# Side-chain swaps in a minibinder against a DUF2087 protein

The target was a DUF2087 domain-containing protein from Actinomycetes.

Target sequence: MEQDDSASADGTPADGQRPADWRPVVAALANRDARAVWAQLIADGAPASEMSPARQRRALALLESVGLVRRADGVHEPVDTAFRELLATSASLQPRRTGVERFLRPDGRIDRFPAAADDRAALLAHIGDRVLADGETVTERELTERLTRFGDDPVTLRRYLVDAGILVRTRSGSEYARADVPADS

Starting minibinder sequence: MNIRDFLMRNRDFPVVRETLSILRDAGVTEERLRRAERKAEDMEDGFEVILYLLLEAALAEVERRRR

Predicted structure:
Amino acid sequence: MEQDDSASADGTPADGQRPADWRPVVAALANRDARAVWAQLIADGAPASEMSPARQRRALALLESVGLVRRADGVHEPVDTAFRELLATSASLQPRRTGVERFLRPDGRIDRFPAAADDRAALLAHIGDRVLADGETVTERELTERLTRFGDDPVTLRRYLVDAGILVRTRSGSEYARADVPADS
Amino acid sequence: MNIRDFLMRNRDFPVVRETLSILRDAGVTEERLRRAERKAEDMEDGFEVILYLLLEAALAEVERRRR
């Protein structure tokens, strides 16, 4: 039996796994050449043809450095995962007419936890709607991982969601699902 | 969310300032901004709004360069 070396052949994080940190992306798109090249790749599948080769190369390098573009077989293309993440956040949100924005940072993380019970319930409902879909069941580990986008203490947040009746632990005790809430509104 | 209220409330954040500068430099028209505000009205994440506006700026840049 050989050594247990079961890590994938390319387990090293590549530049294409750049986190969706908004600051480098916004700074890159403040560069006019980078913005134009990125837009041309999205719209036409090719970089701008009227830009000098040196300017084009610098713009592509900047876009690669922030994860908006990758190079495959000598062809530059927009990073589908990064672009899909940018658009998916707008598509995955359910419109809720609540005042919970008062308690959220612009990035959607909790800024402060409200003291008033109605505000707390609204904030927790907001999070529940975004972390787990109706009918979805996930493990505790996966739920905790998802909750990290809302704050630094996902374990406590998970406990709050269960205590509020927004999530329930399944009968098996190993998974979580959305609670069935009787319609009273 | 109302985009104008969001931008005014958060204008001290560098990401909002940079986004406004990018929109201006790309020549995003008032009509395009008004449409973006309507489309983003139900968005509840401030960074979601920022990303949508940056996409609108990129599309405006394509339109400008084709002229």
């Amino acid at each position: 039996m050989e050594q247990d070396d079961s890590a994938s052949a390319d387990g090293t994080p590549a530049d294409g796994q750049r986190p969706a940190d908004w600051r480098p992306v916004v700074a890159a798109l403040a560069n006019r050449d980078a913005r134009a090249v990125w837009a041309q790749l999205i719209a036409d599948g090719a970089p701008a043809s009227e830009m000098s080769p040196a300017r084009q190369r610098r713009a592509l390098a900047l876009l690669e450095s922030v994860g908006l573009v990758r190079r495959a077989d000598g062809v530059h293309e927009p990073v589908d995962t990064a672009f899909r993440e940018l658009l998916a956040t707008s598509a995955s949100l359910q419109p809720r007419r609540t005042g919970v924005e008062r308690f959220l940072r612009p990035d959607g993380r909790i800024d402060r936890f409200p003291a008033a019970a109605d505000d707390r319930a609204a904030l927790l409902a907001h999070i529940g709607d975004r972390v787990l879909a109706d009918g979805e069941t996930v493990t505790e580990r996966e739920l905790t991982e998802r909750l990290t986008r809302f704050g630094d203490d996902p374990v406590t947040l998970r406990r709050y969601l269960v205590d509020a009746g927004i999530l329930v632990r399944t009968r098996s005790g190993s998974e979580y699902a959305r609670a069935d809430v009787p319609a009273d509104s | 969310m109302n985009i104008r209220d969001f931008l005014m409330r958060n204008r001290d954040f560098p990401v909002v300032r940079e986004t406004l500068s990018i929109l201006r430099d790309a020549g995003v028209t008032e009509e395009r901004l008004r449409r973006a505000e309507r489309k983003a009205e139900d968005m509840e994440d401030g960074f979601e709004v920022i990303l949508y506006l940056l996409l609108e700026a990129a599309l405006a840049e394509v339109e400008r360069r084709r002229r």

Every structure and change in binding described here is a computational prediction, not an experimental observation.

## E to Q at position 18, A to Y at position 58

The first variant swapped E to Q at position 18, in the binder's second helix, and A to Y at position 58, in its fourth. The starting design, as the current lead, could not be placed reliably on the target, so neither old residue had known partners.

This variant was expected to bind less tightly than the current lead. Removing a charge and adding an aromatic ring left the placement uncertain, and no contacts could explain the loss.

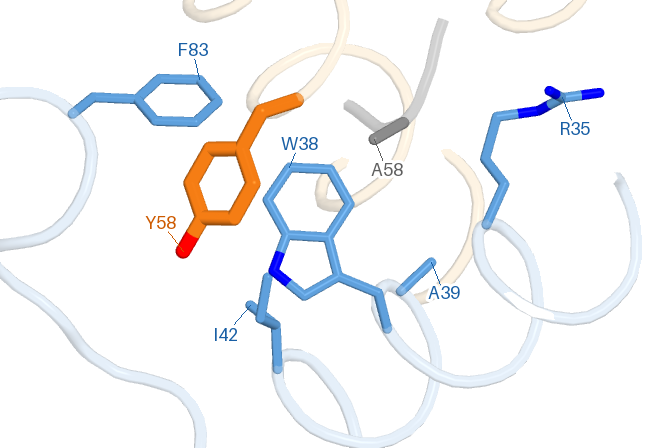
A to Y at binder position 58 near target R35, W38 and A39, with the old side chain in gray, the new one in orange and target residues in blue. Dashes in these pictures mark polar contacts in a single prediction; the text follows the consensus of the predictions, so the two can differ.

## D to H at position 42, A to K at position 58

This variant swapped D to H at position 42, in a loop, and A to K at position 58. Neither old residue had an established contact.

Basically, the pair pushed predicted binding downward. Both swaps made the binder less negative, but with its orientation still unsettled, the cause was unclear. The starting design remained the current lead.

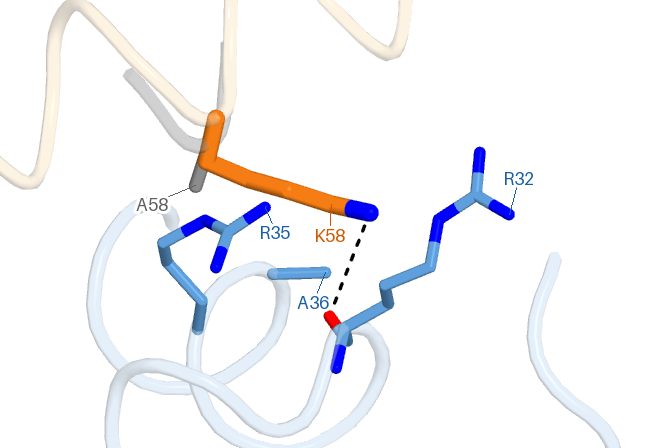
A to K at binder position 58 near target R32, R35 and A36, with the old binder overlaid on the new pose.

## I to F at position 50

Next came I to F at position 50, in the fourth helix, where the neighbors of I50 on the target were unknown.

Computed binding strength seemed lower than for the current lead. Trading a branched hydrophobic side chain for a flat ring produced no dependable interface, and the swap was dropped.

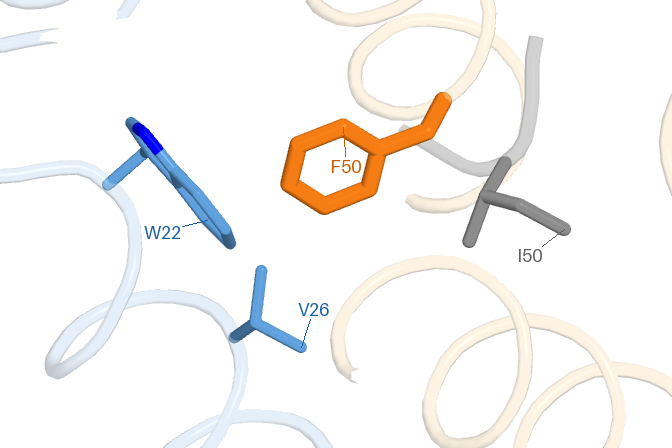
I to F at binder position 50 beside target W22 and V26.

## A to D at position 58

This variant changed only A to D at position 58, a residue still without assigned partners.

The prediction here read as a probable loss in affinity, and the binder again found no definite placement. D generally suits the middle of a helix less well than A, which may have contributed. The binder kept A58.

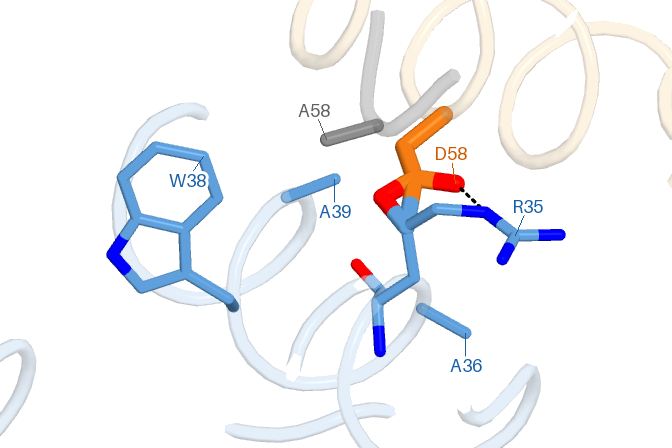
A to D at binder position 58 near target R35, A36, W38 and A39.

## G to W at position 46, E to L at position 48

Two swaps near the start of the fourth helix followed: G to W at position 46 and E to L at position 48. Neither old residue could be mapped to the target.

Given these swaps, the model expected diminished binding. The extra hydrophobic surface did not settle the binder into place, and neither swap was kept. Such surface generally helps only when it meets a matching patch.

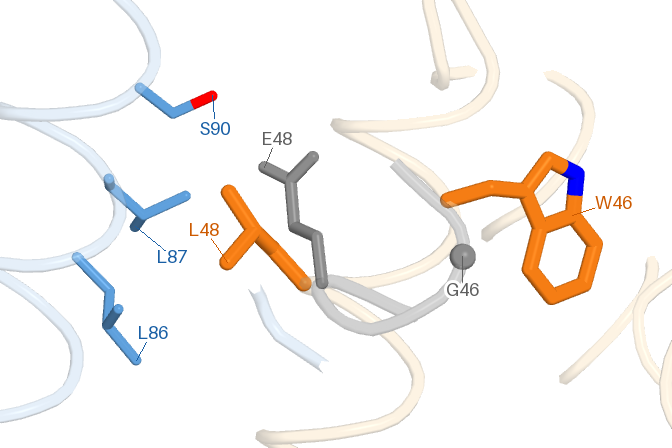
E to L at binder position 48 and G to W at position 46 near target L86, L87 and S90, with the old binder overlaid on the new pose.

## A to L at position 58, R to W at position 64

This variant swapped A to L at position 58 and R to W at position 64, both fourth-helix sites without established contacts.

Versus the current lead, it was predicted to bind worse, and it was set aside with its placement unresolved. Y, K, D and L at position 58 had now all appeared in weaker predicted binders. That hinted at a preference for A, although only D had been tested alone.

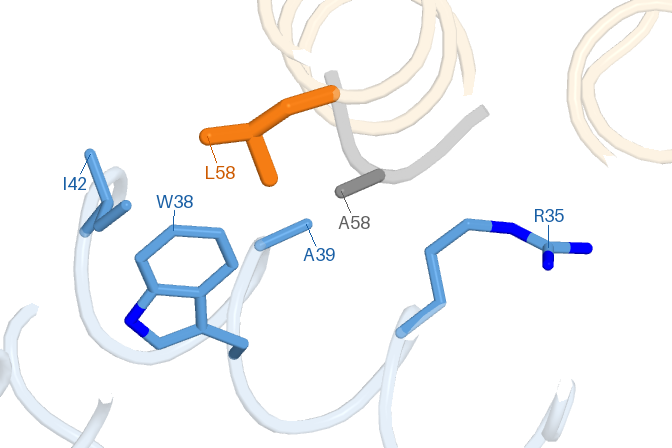
A to L at binder position 58 near target R35, W38, A39 and I42.

## V to L at position 62

The next swap was V to L at position 62, late in the fourth helix. V62 had no known partners on the target.

This variant was expected to bind far more tightly than the current lead, and it became the new lead. The binder now took up a well-defined position, with L62 resting against A39 and Q40 on a target helix. L reaches farther than V and favors helices more, so it plausibly covered the small A39 while steadying its own helix. A single added carbon had made a large predicted difference.

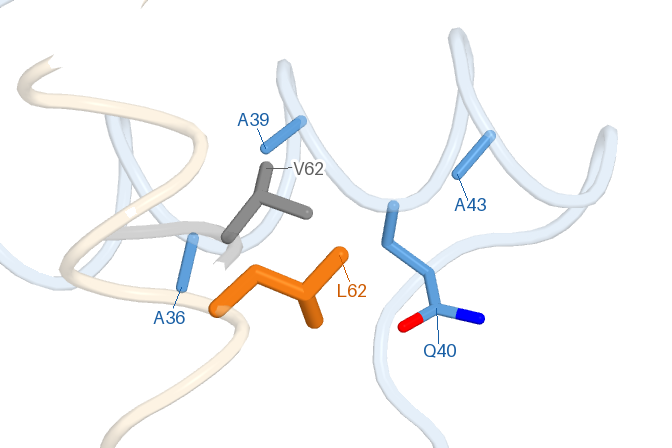
V to L at binder position 62 beside target A36, A39, Q40 and A43.

## F to L at position 47, L to F at position 51

This variant swapped F to L at position 47 and L to F at position 51, a turn apart on the fourth helix. F47 had touched target W22, L86, L87 and L93, while L51 had touched F83, L86 and L87.

Basically, the exchange pushed predicted binding upward, and both swaps joined the current lead. The binder shifted, leaving L47 against target L87 and L93, and F51 against F83. Both positions had lost partners, so the contacts alone did not explain the gain. Moving the ring may have improved the fit to this hydrophobic patch, but the two swaps could not be judged separately.

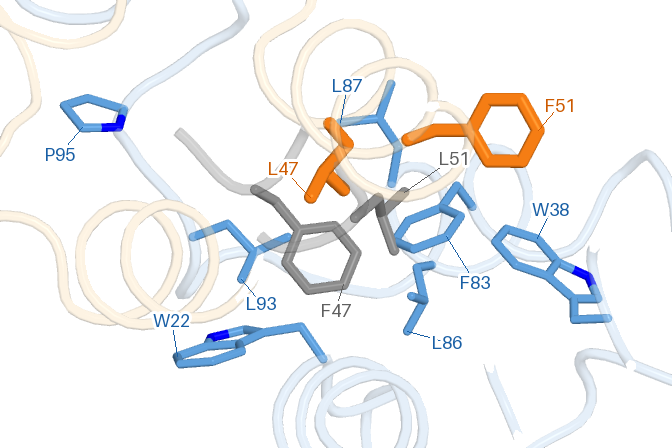
F to L at binder position 47 and L to F at position 51 among target W22, F83, L86, L87 and L93.

## R to E at position 9, L to W at position 59

The swaps here were R to E at position 9, in the first helix, and L to W at position 59, in the fourth. R9 had lain against target E101 and formed a salt bridge with it, while L59 had only grazed A39.

Computed binding strength seemed about level with the current lead, which stayed in place. E9 formed a salt bridge with target R120 and a backbone hydrogen bond to Y160. W59 covered A39, I42 and A43, and binder L47 reached target W22. One salt bridge may simply have replaced another, and the added contacts brought no clear net benefit.

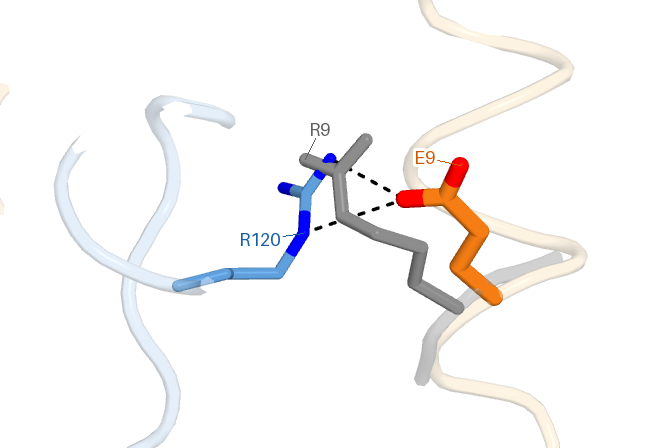
R to E at binder position 9 near target R120, with the old binder overlaid on the new pose.

## L to D at position 54

This variant swapped L to D at position 54, in the middle of the fourth helix, where L54 had rested against target L29.

The prediction read as a large loss in affinity, and the binder no longer held a reliable position. D probably removed a hydrophobic contact and put a charge where shedding water would be costly. Because this swap came alone, it gave direct support for keeping L54.

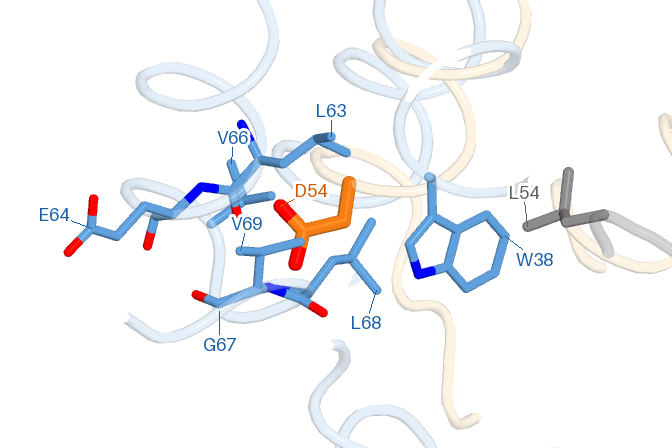
L to D at binder position 54 with target W38, L63, V66 and L68, the variant overlaid on the earlier design's pose.

## D to E at position 12, A to F at position 26, R to K at position 64

Three swaps came together: D to E at position 12, A to F at position 26 and R to K at position 64. D12, in a loop, had no lasting target contact. A26, in the second helix, had brushed target R35, and R64 had sat near the like charges of target R32 and R35.

Given these swaps, the model expected greatly diminished binding, so none was kept. The interface became uncertain. Two swaps preserved charge, making crowding by F26 a reasonable suspect, though it was never tested alone.

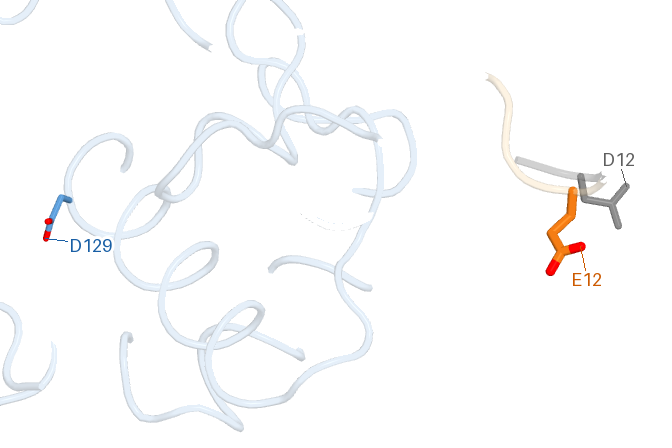
D to E at binder position 12 near target D129.

## E to M at position 18, R to E at position 32, L to E at position 55

This variant swapped E to M at position 18, R to E at position 32 and L to E at position 55. E18 had touched target V26, and L55 had touched W38. The binder's R32, in its third helix, had no persistent contact.

Versus the current lead, the variant was predicted to bind better, and all three swaps were carried forward. M18 lay against target W22, V26 and A27, E55 met W38 and I42, and E32 still had no steady partner. As the binder shifted, L54 gained target V26, and L59 gained A39 and I42. Binder I22 stopped resting against target R35, as did E61 against R32 and R35.

Flexible, nonpolar M plausibly suited its hydrophobic neighbors better than E had, while E55 could offer its carbon stem to W38. The credit could not be divided among the swaps.

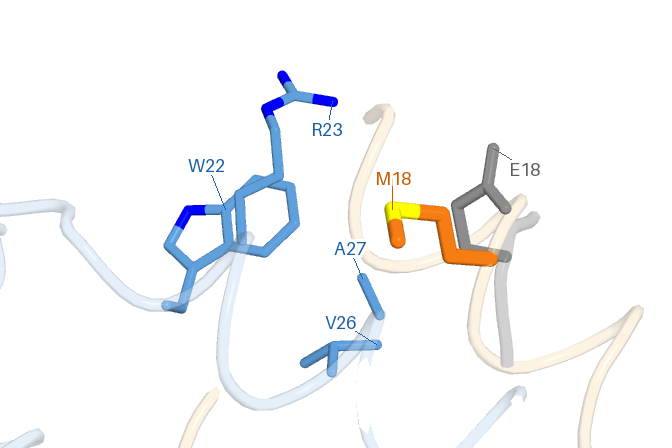
E to M at binder position 18 beside target W22, R23, V26 and A27.

## R to Q at position 9

The next swap was R to Q at position 9. In the current lead, R9 had leaned on T98, in a target loop.

This variant was expected to bind about as well as the current lead, and R9 stayed. Q9 made only glancing contact with target R96, T98, E101 and H126. Binder D45 gained target S92, while binder P14 lost W22. With E and Q both appearing here in roughly neutral variants, the positive charge seemed dispensable.

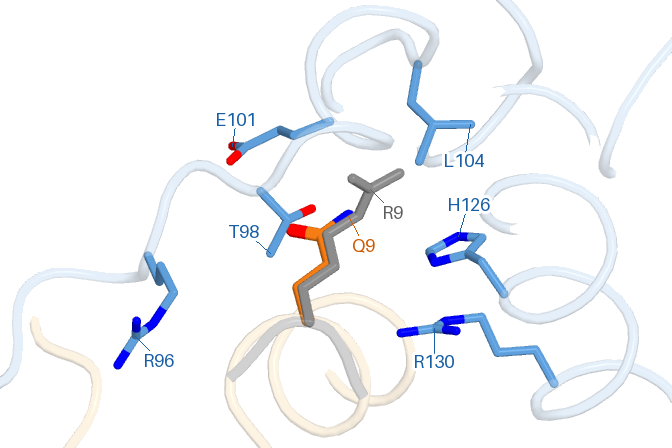
R to Q at binder position 9 near target R96, T98, E101 and H126, with the old binder overlaid on the new pose.

## F to N at position 13, E to V at position 55, R to L at position 66

This variant swapped F to N at position 13, E to V at position 55 and R to L at position 66. F13, in a loop, had rested against target L93 and R96. E55 had touched W38 and I42, and R66 had formed a salt bridge with D44.

Basically, the trio pushed predicted binding sharply downward, and it was discarded. No trustworthy placement remained. Losing the ring, shortening the side chain at position 55 and removing the charge pair could each have contributed.

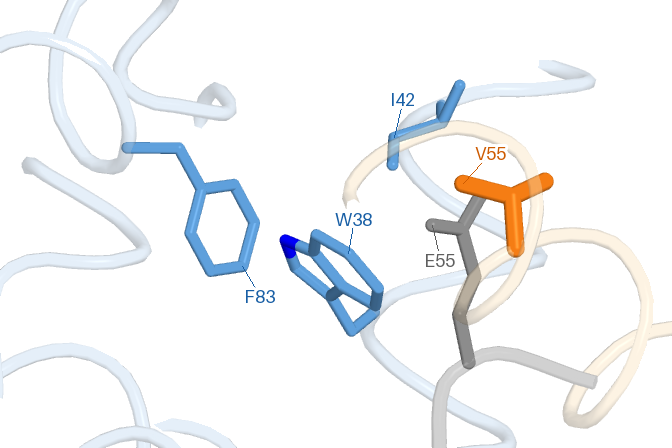
E to V at binder position 55 near target W38, I42 and F83.

## F to Y at position 13, V to A at position 15, L to A at position 47

The swaps here were F to Y at position 13, V to A at position 15 and L to A at position 47. F13 had contacted target L93 and R96. V15, in the second helix, had touched W22, and L47 had touched W22 and L93.

Computed binding strength seemed far lower than for the current lead, which was retained. The binder shifted and Y13 met target R97 instead. A15 and A47 both still touched W22, but position 47 lost L93. Binder P14 and M18 lost W22 and F51 lost L87, while I22 gained target R35, I50 gained W22 and F51 gained V25. The smaller side chains probably loosened the cluster around W22, though Y13 may have shared the blame.

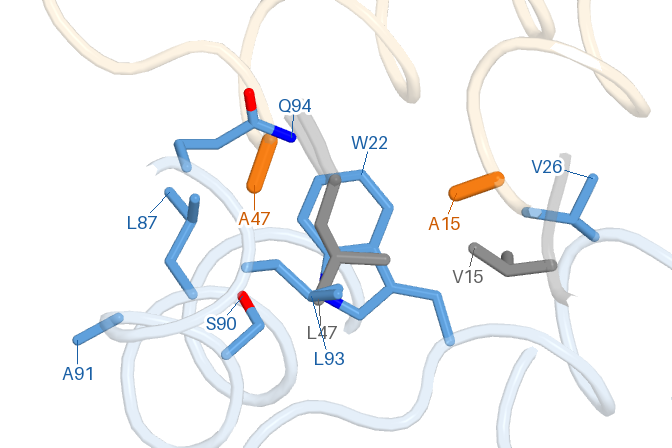
L to A at binder position 47 and V to A at position 15 near target W22, V26, L87 and L93.

## The resulting design

The best design overall carried M18, E32, L47, F51, E55 and L62. It had a confidently modelled interface and was predicted to bind far better than the start.

Final sequence: MNIRDFLMRNRDFPVVRMTLSILRDAGVTEEELRRAERKAEDMEDGLEVIFYLLEEAALAELERRRR

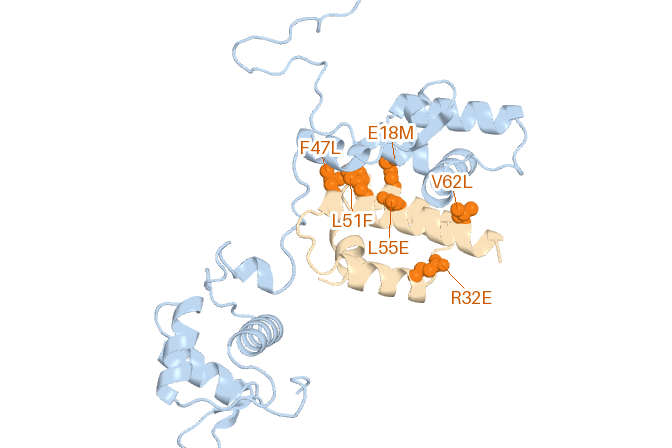
The whole final complex, with the target in pale blue, the binder in pale orange and side chains that differ from the start as orange spheres.

## What the predictions favored for this target

The predictions favored a largely hydrophobic face built from the binder's second and fourth helices. The clearest single-swap evidence supported L62 against target A39 and Q40, and L54 against V26 and L29. Binder P14, V15, M18, L47 and F51 surrounded target W22, with F51 also covering F83, L86 and L87, and F13 lying against L93 and R96. Sizeable nonpolar side chains appeared to suit this region, although that evidence came from combined swaps.

Further along, target W38 and I42 accepted either L or E at position 55 beside them, and the small A58 fitted against R35 and W38. Charges complemented the target in the final model: binder D25 paired with R32 and R35, E61 with R35, and R66 with D44. Their individual worth was untested, and position 9 seemed tolerant.

The predictions argued against D at position 54 or 58 and, less certainly, against bulk at positions 26 and 58, replacing F13, or trimming the side chains around target W22.